Designing a nanobody against a bacterial RNA-binding S4 domain-containing protein

Target sequence: MPSSENETPPAQADRIDKWLWAVRVFKTRGLAADACRSGWVRVDEHAVKPAREVRAGEGVTVRQGLVTRTLRVVAIPRSRVGAKLVPEYCEELTPPGEFEQAREHRVQQVLARAPGAGRPTKRDRRALDRFLGRE

Starting nanobody, numbered sequentially along the chain: QVQLQESGGGLVQPGGSLRLSCAASGFTLGSYAMRWYRQAPGEEREFVAFISGRVGYKNYADSVKGRFTISRDNGKNTLYLQMNSLKPEDTAVYFCVAQLSQFDSSWGQGTQVTVSS

The two are predicted to dock like this:
Amino acid sequence: MPSSENETPPAQADRIDKWLWAVRVFKTRGLAADACRSGWVRVDEHAVKPAREVRAGEGVTVRQGLVTRTLRVVAIPRSRVGAKLVPEYCEELTPPGEFEQAREHRVQQVLARAPGAGRPTKRDRRALDRFLGRE
Amino acid sequence: QVQLQESGGGLVQPGGSLRLSCAASGFTLGSYAMRWYRQAPGEEREFVAFISGRVGYKNYADSVKGRFTISRDNGKNTLYLQMNSLKPEDTAVYFCVAQLSQFDSSWGQGTQVTVSS
């Protein structure tokens, strides 16, 4: 019989910096708060302060490097959760094209490093293949 | 391999009811967060309902609260959406979605629900 885990019911609301950390969008709460202060975290299309409360049903966008992630708050955990539990609290809505565009930008950066703009070298092809997961 | 097959859609009058089913294969449905989404023509996909994998915790979009109920039968490996008091704005293709990991989800092909007099 699978054992029941002890679960405290999710909270109704929490600070967005804590929630982002709790659902593993950021490795630390400080990084989440910094992203909010830098204007990289938005709720209802407005940049928010780290202490802005979020509730189930709200949409959140987060800029992380070249990717803008779109998330929905599903529930508010009491503490940081393990990776397998994240989907119970946070839904990843980021369009696949967003990840593809970021990957393509990195490919152009690799190709742009080749002097003379000629055919990629064997070394450049290996770097590109490794970046694309082709080995 | 994970497969999801929705059924139970159809044409219904306003105020009517339907129950959608989503049969899962290739995984144990009760171990994963599951969702219903819907998409009307020319619109983006819209969240409808959620059920957690562990405790059965449920959430609904505001537009369907009190009218729709998500549930599952782990013995049949099947997810359900009971839709009551249907309105024309509920007309859409309804998708069953399994959240297999943080960034990996599986979608069914959808079932059409049309609410019209």

All structures and effects on binding described here are computational predictions, not measurements.

1. What happens with R35N/S52L/S101N/F103L, spread over all three CDRs? Result: The variant is predicted to bind worse. In the starting nanobody, R35 forms a salt bridge with target E91, while S52 and F103 rest against target E88 and R69, and S101 grazes target P87. Asparagine lacks the charge for that bridge, which may contribute, but the variant cannot be placed reliably on the target and no single mutation can be blamed.

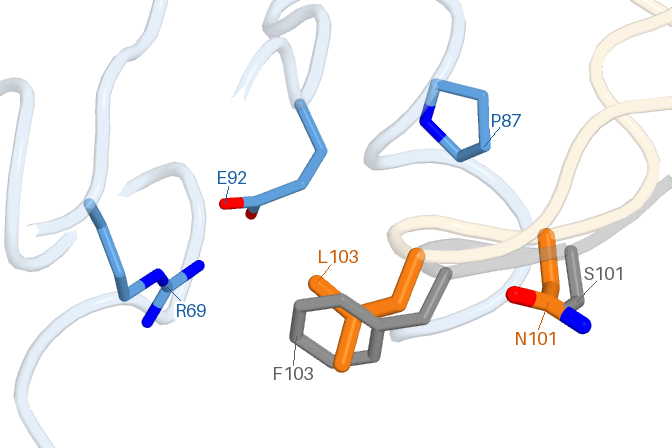
F103L and S101N, overlaid on the parent's pose near target R69, P87 and E92, with old side chains gray, new ones orange and target residues blue. In every panel, a dashed line is a polar contact in that particular model; the text counts only contacts that most of the models share.

2. How does F50V/S52K/G53E/Y57W in CDR2 fare? Result: Predicted affinity is lower. In the parent sequence, F50 lies against target V74, S52 touches target E88, and the G53 backbone hydrogen-bonds to that same glutamate. Y57 has no consistent partner. The variant's binding mode is uncertain, though a new negative charge beside E88 could be unfavorable.

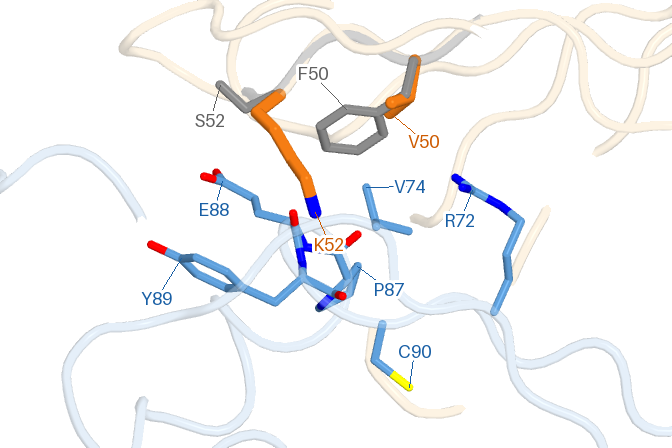
S52K and F50V, overlaid on the parent's pose near target R72, V74 and E88.

3. What about Y57N/Q102R, in CDR2 and CDR3? Result: Predicted binding is reduced. The parent's Q102 sits against target V86, and its Y57 makes no lasting contact. With no dependable model of the new complex, the contacts do not explain the loss.

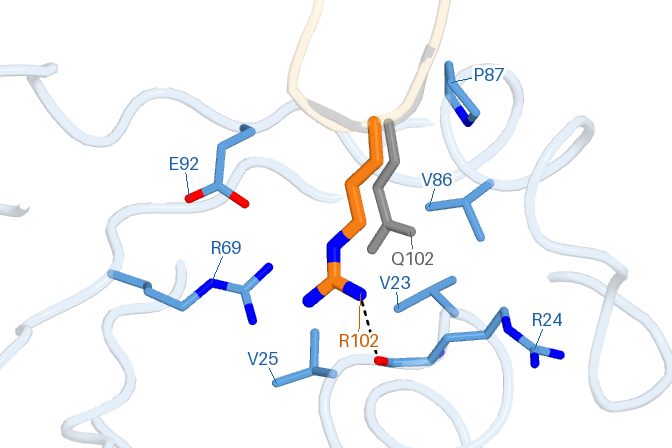
Q102R with target V23, R69, V86 and E92.

4. What is the effect of R54H/F103Q, in the same two loops? Result: The pair is predicted to be harmful. R54 had leaned on target L85 and hydrogen-bonded through its backbone to target E88, while F103 lay against target R69. Either substitution could cost packing, but the variant's position is too uncertain to tell.

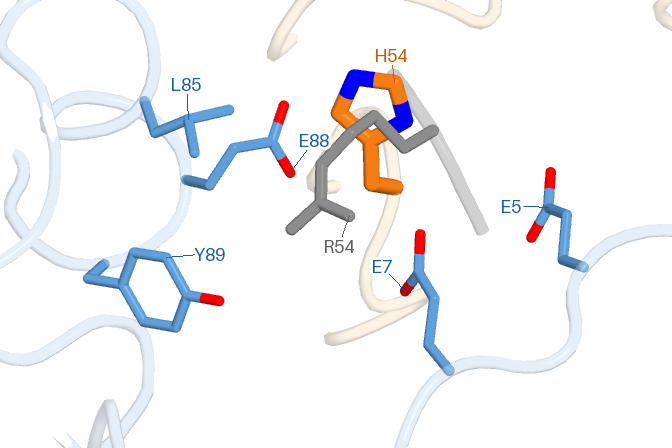
R54H with target E7, L85 and E88.

5. How does R54I/Q102R compare? Result: It is predicted to bind better and becomes the parent sequence. The nanobody shifts on the target, with I54 keeping the L85 contact and the backbone bond to E88. R102 still touches target V86 and adds a salt bridge to target E92 and a hydrogen bond to the backbone of target V23. These may outweigh repulsion from nearby target R69, although step 3 shows that Q102R does not help in every combination.

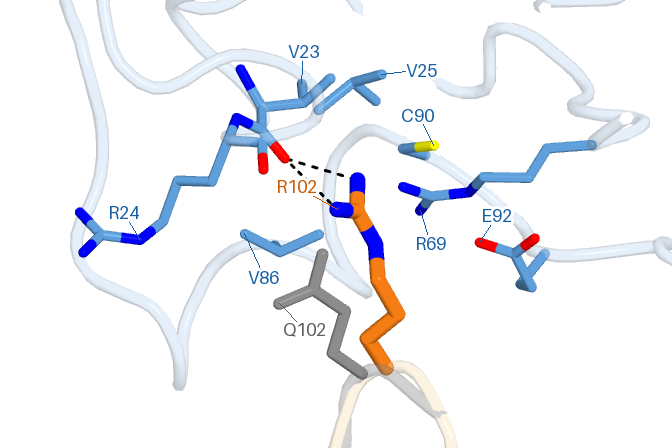
Q102R with target V23, R69, V86 and E92.

6. What does G53D/I54Y do in CDR2? Result: Predicted affinity is much lower, and no clear binding mode emerges. Both original residues bond to target E88 through their backbones, and I54 also touches target L85. As in step 2, an acidic residue at position 53 may repel E88, but the bulky tyrosine could also be responsible.

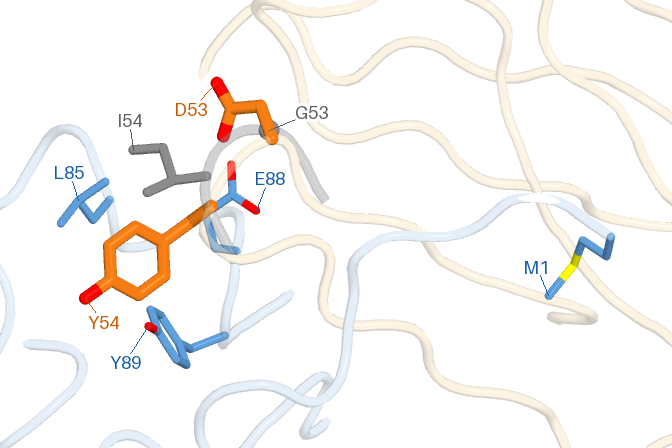
I54Y and G53D with target L85, E88 and Y89.

7. What follows from R35I/Q99V, in CDR1 and CDR3? Result: The variant is predicted to bind far worse. The parent's R35 pairs with target E91, and Q99 rests on target P87. Both replacements are shorter and nonpolar, so they may leave this partly charged surface without suitable partners. No trustworthy complex is available to check that.

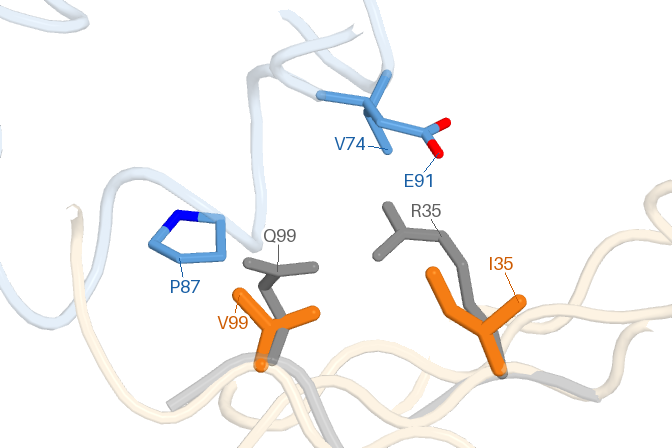
R35I and Q99V, overlaid on the parent's pose near target V74, P87 and E91.

8. How does S52G/L100F, in CDR2 and CDR3, turn out? Result: Predicted binding is improved, and both mutations are carried forward. G52 gives up the serine's hydrogen bond to target E88 and only brushes it, while position 100 has no steady contact before or after. Binder F50 now reaches E88, and R102 trades packing on target V86 for packing on E92. The loops may settle differently, but the contacts do not clearly explain the gain.

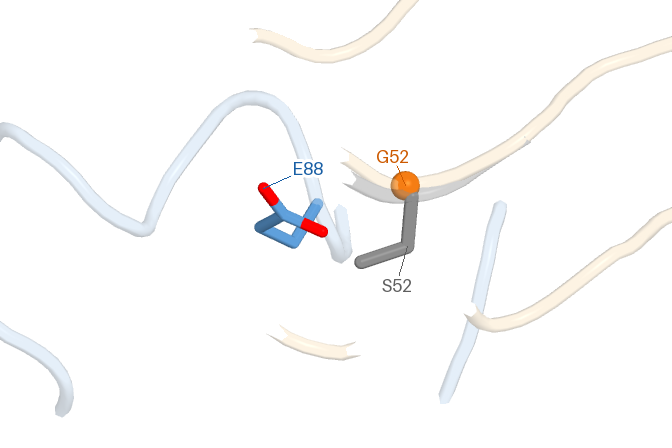
S52G beside target E88, with the parent overlaid on the new pose.

9. What happens with Y57V/N59F/R102M/D104R, across CDR2 and CDR3? Result: Predicted binding is sharply reduced. In the parent, Y57 lies against target P9 and A75, N59 bonds to the backbone of target V74, and D104 has no regular partner. Methionine cannot reproduce R102's salt bridge to target E92, a plausible cost, though the variant's placement is unreliable and four things change at once.

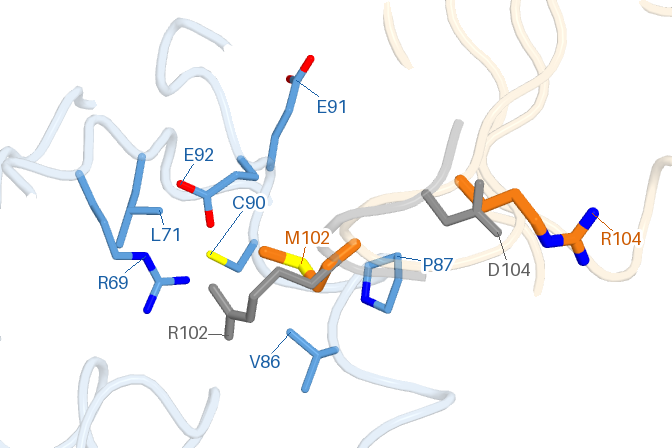
R102M and D104R with target R69, V86 and E92.

10. What about G56P/K58I in CDR2? Result: Predicted affinity is about the same, so the parent sequence stays. G56 only skims target E88, and P56, K58 and I58 make no consistent contact. Both positions seem peripheral in this pose.

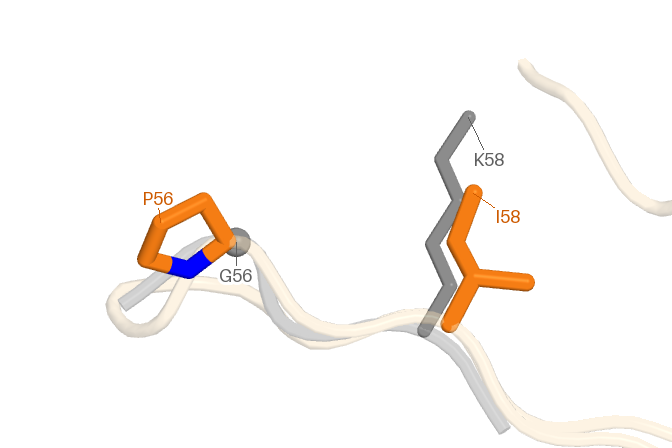
G56P and K58I, with no target residue near enough to draw.

11. And G56P alone? Result: It is predicted to be harmless, but is not adopted. Only the faint contact with target E88 disappears, suggesting that the loop tolerates a rigid proline here and that K58I mattered little in step 10.

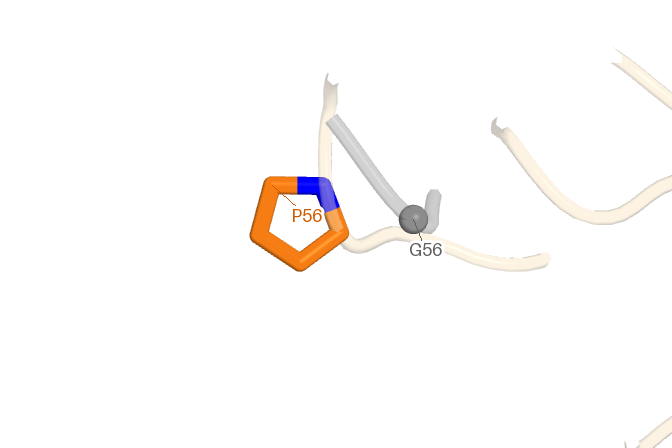
G56P, with no target residue near enough to draw.

12. How does Y57N/Q99H, in CDR2 and CDR3, perform? Result: It is predicted to bind worse. The tyrosine's packing on target P9 and A75 gives way to a glancing contact between N57 and target V74. H99 still rests on target P87, and binder R102 regains V86. The lost ring contacts may matter in this pose, but the histidine could equally be the cause.

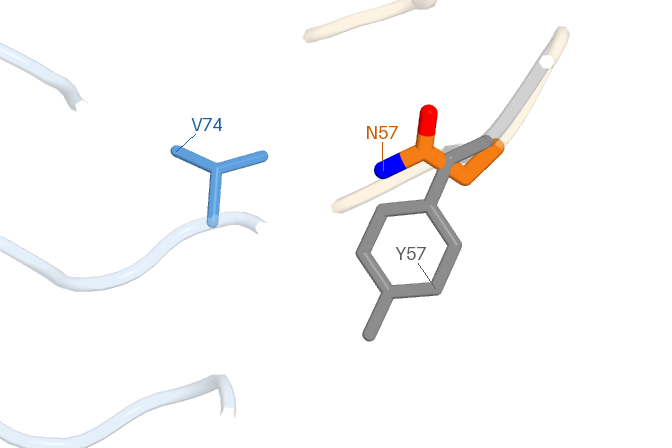
Y57N beside target V74, with the parent overlaid on the new pose.

13. What does R102Y do on its own in CDR3? Result: This mutation is predicted to be very harmful, and the complex becomes poorly defined. The arginine had bonded to target E92 and the backbone of target V23. Tyrosine removes the repulsion with target R69, but it is uncharged and less flexible, so it probably cannot replace those links.

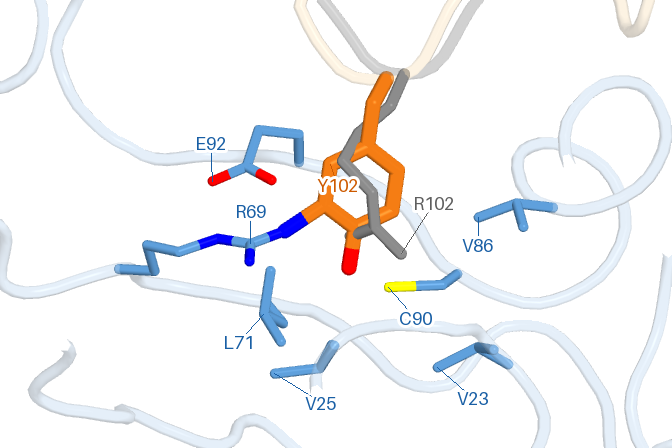
R102Y with target V23, R69, V86 and E92.

14. What is the effect of I54R/Q99H, in CDR2 and CDR3? Result: Predicted affinity drops steeply. The parent's I54 touches target K84 and L85 and bonds through its backbone to E88, while Q99 sits on target P87. The variant has no convincing pose to explain the drop. Q99H is shared with step 12, which makes it a suspect without isolating it.

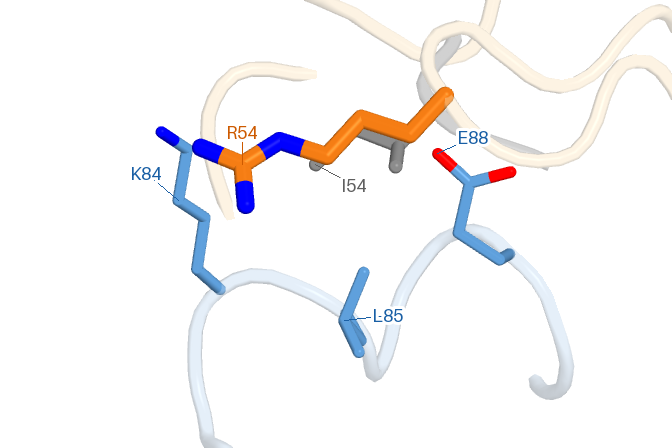
I54R, overlaid on the parent's pose near target K84, L85 and E88.

15. How does F50H in CDR2 fare? Result: It is predicted to be helpful and joins the parent sequence. The histidine keeps the contact with target V74 but not with E88. Binder R35 exchanges its salt bridge to E91 for a hydrogen bond to the target's P87 backbone, framework Y37 meets target E91, and N59 bonds to target R72. A smaller, more polar ring may let these neighbors fit better against the charged surface.

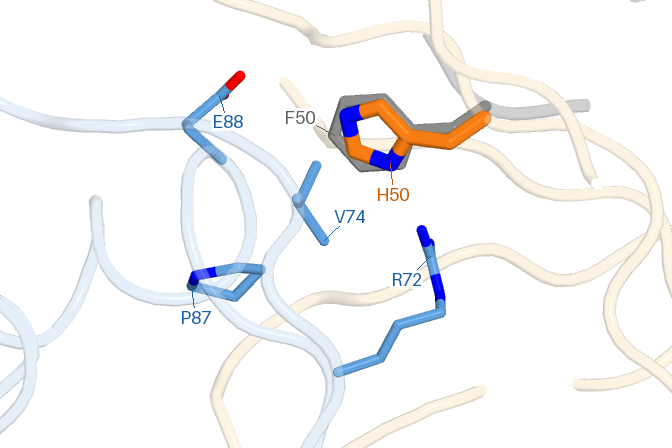
F50H with target R72, V74, P87 and E88.

16. What about R102L in CDR3? Result: Predicted binding is reduced. Leucine fits against target V86, C90 and E92, but loses the E92 salt bridge and the bond to the V23 backbone. Binder N59 also lets go of target R72. Together with step 13, this suggests that filling the site is no substitute for arginine's polar contacts.

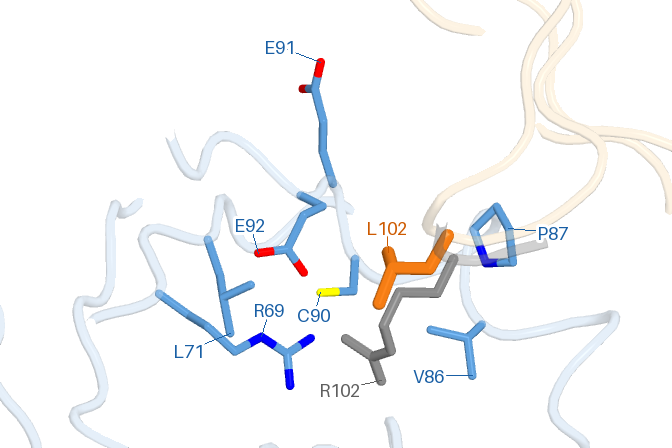
R102L with target R69, V86, C90 and E92.

17. What happens with S31D/I54R/G56P/Y57N, in CDR1 and CDR2? Result: The variant is predicted to bind better, and all four mutations are kept. R54 retains the contacts with target L85 and E88 and adds a backbone-to-backbone hydrogen bond with target E7. P56 and N57 settle against target P9 and P10, where their predecessors had no hold in this parent, and D31 just grazes E88. Engaging the target's N-terminal loop may explain the gain. I54R and Y57N both appeared in earlier losses, so context seems to matter, and no one mutation earns the credit.

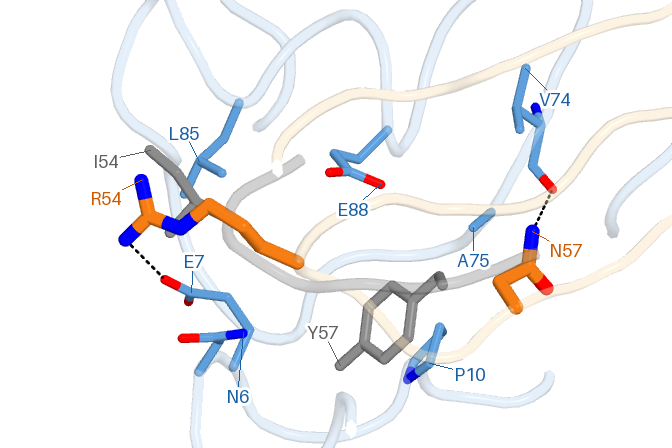
I54R and Y57N with target E7, P10, L85 and E88.

18. How does A33T/R54P, in CDR1 and CDR2, compare? Result: Predicted affinity is far lower. T33 keeps alanine's contact with target P87 and adds hydrogen bonds to E88. P54 still touches target L85 but loses the backbone bonds to E7 and E88. Binder V55 also leaves target E88 and Y89, and N57 leaves P10. Proline has no backbone NH to donate and may distort the loop, though the two mutations are not tested separately.

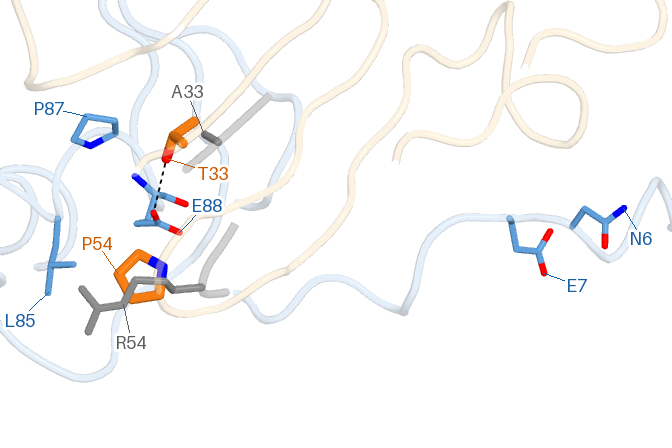
R54P and A33T with target E7, L85, P87 and E88.

The best design overall comes from step 17 and carries S31D/F50H/S52G/G56P/Y57N/L100F/Q102R relative to the start. It is predicted to bind far better than the starting nanobody, with moderate confidence in the modelled interface.

Final sequence: QVQLQESGGGLVQPGGSLRLSCAASGFTLGDYAMRWYRQAPGEEREFVAHIGGRVPNKNYADSVKGRFTISRDNGKNTLYLQMNSLKPEDTAVYFCVAQFSRFDSSWGQGTQVTVSS

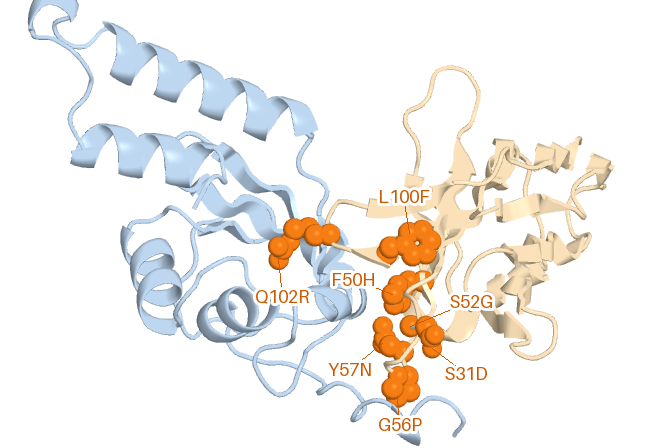
The final complex, with the target pale blue, the nanobody pale orange and side chains that differ from the start shown as orange spheres.

What does this target want from a binder? The predictions favor covering its L85 to E92 stretch, with support from its R72, V74 and N-terminal loop. The clearest side-chain preferences in the nanobody are arginine at 102, reaching target E92 and the V23 backbone, and histidine over phenylalanine at 50, against target V74. In CDR2, the favored designs keep G53 and use arginine or isoleucine at 54, with both backbones bonding to target E88. V55, P56 and N57 then line the target's E7 to P10 loop.

The predictions also favor retaining binder A33 and Q99 against target P87, R35 and Y37 beside E91, N59 bonding to R72 and V74, and F103 against E92 and F99, although none of these is tested alone. They argue against tyrosine or leucine at 102. On the weaker evidence of combined mutations, they also argue against acidic residues at 53, proline at 54 and replacing R35 or Q99.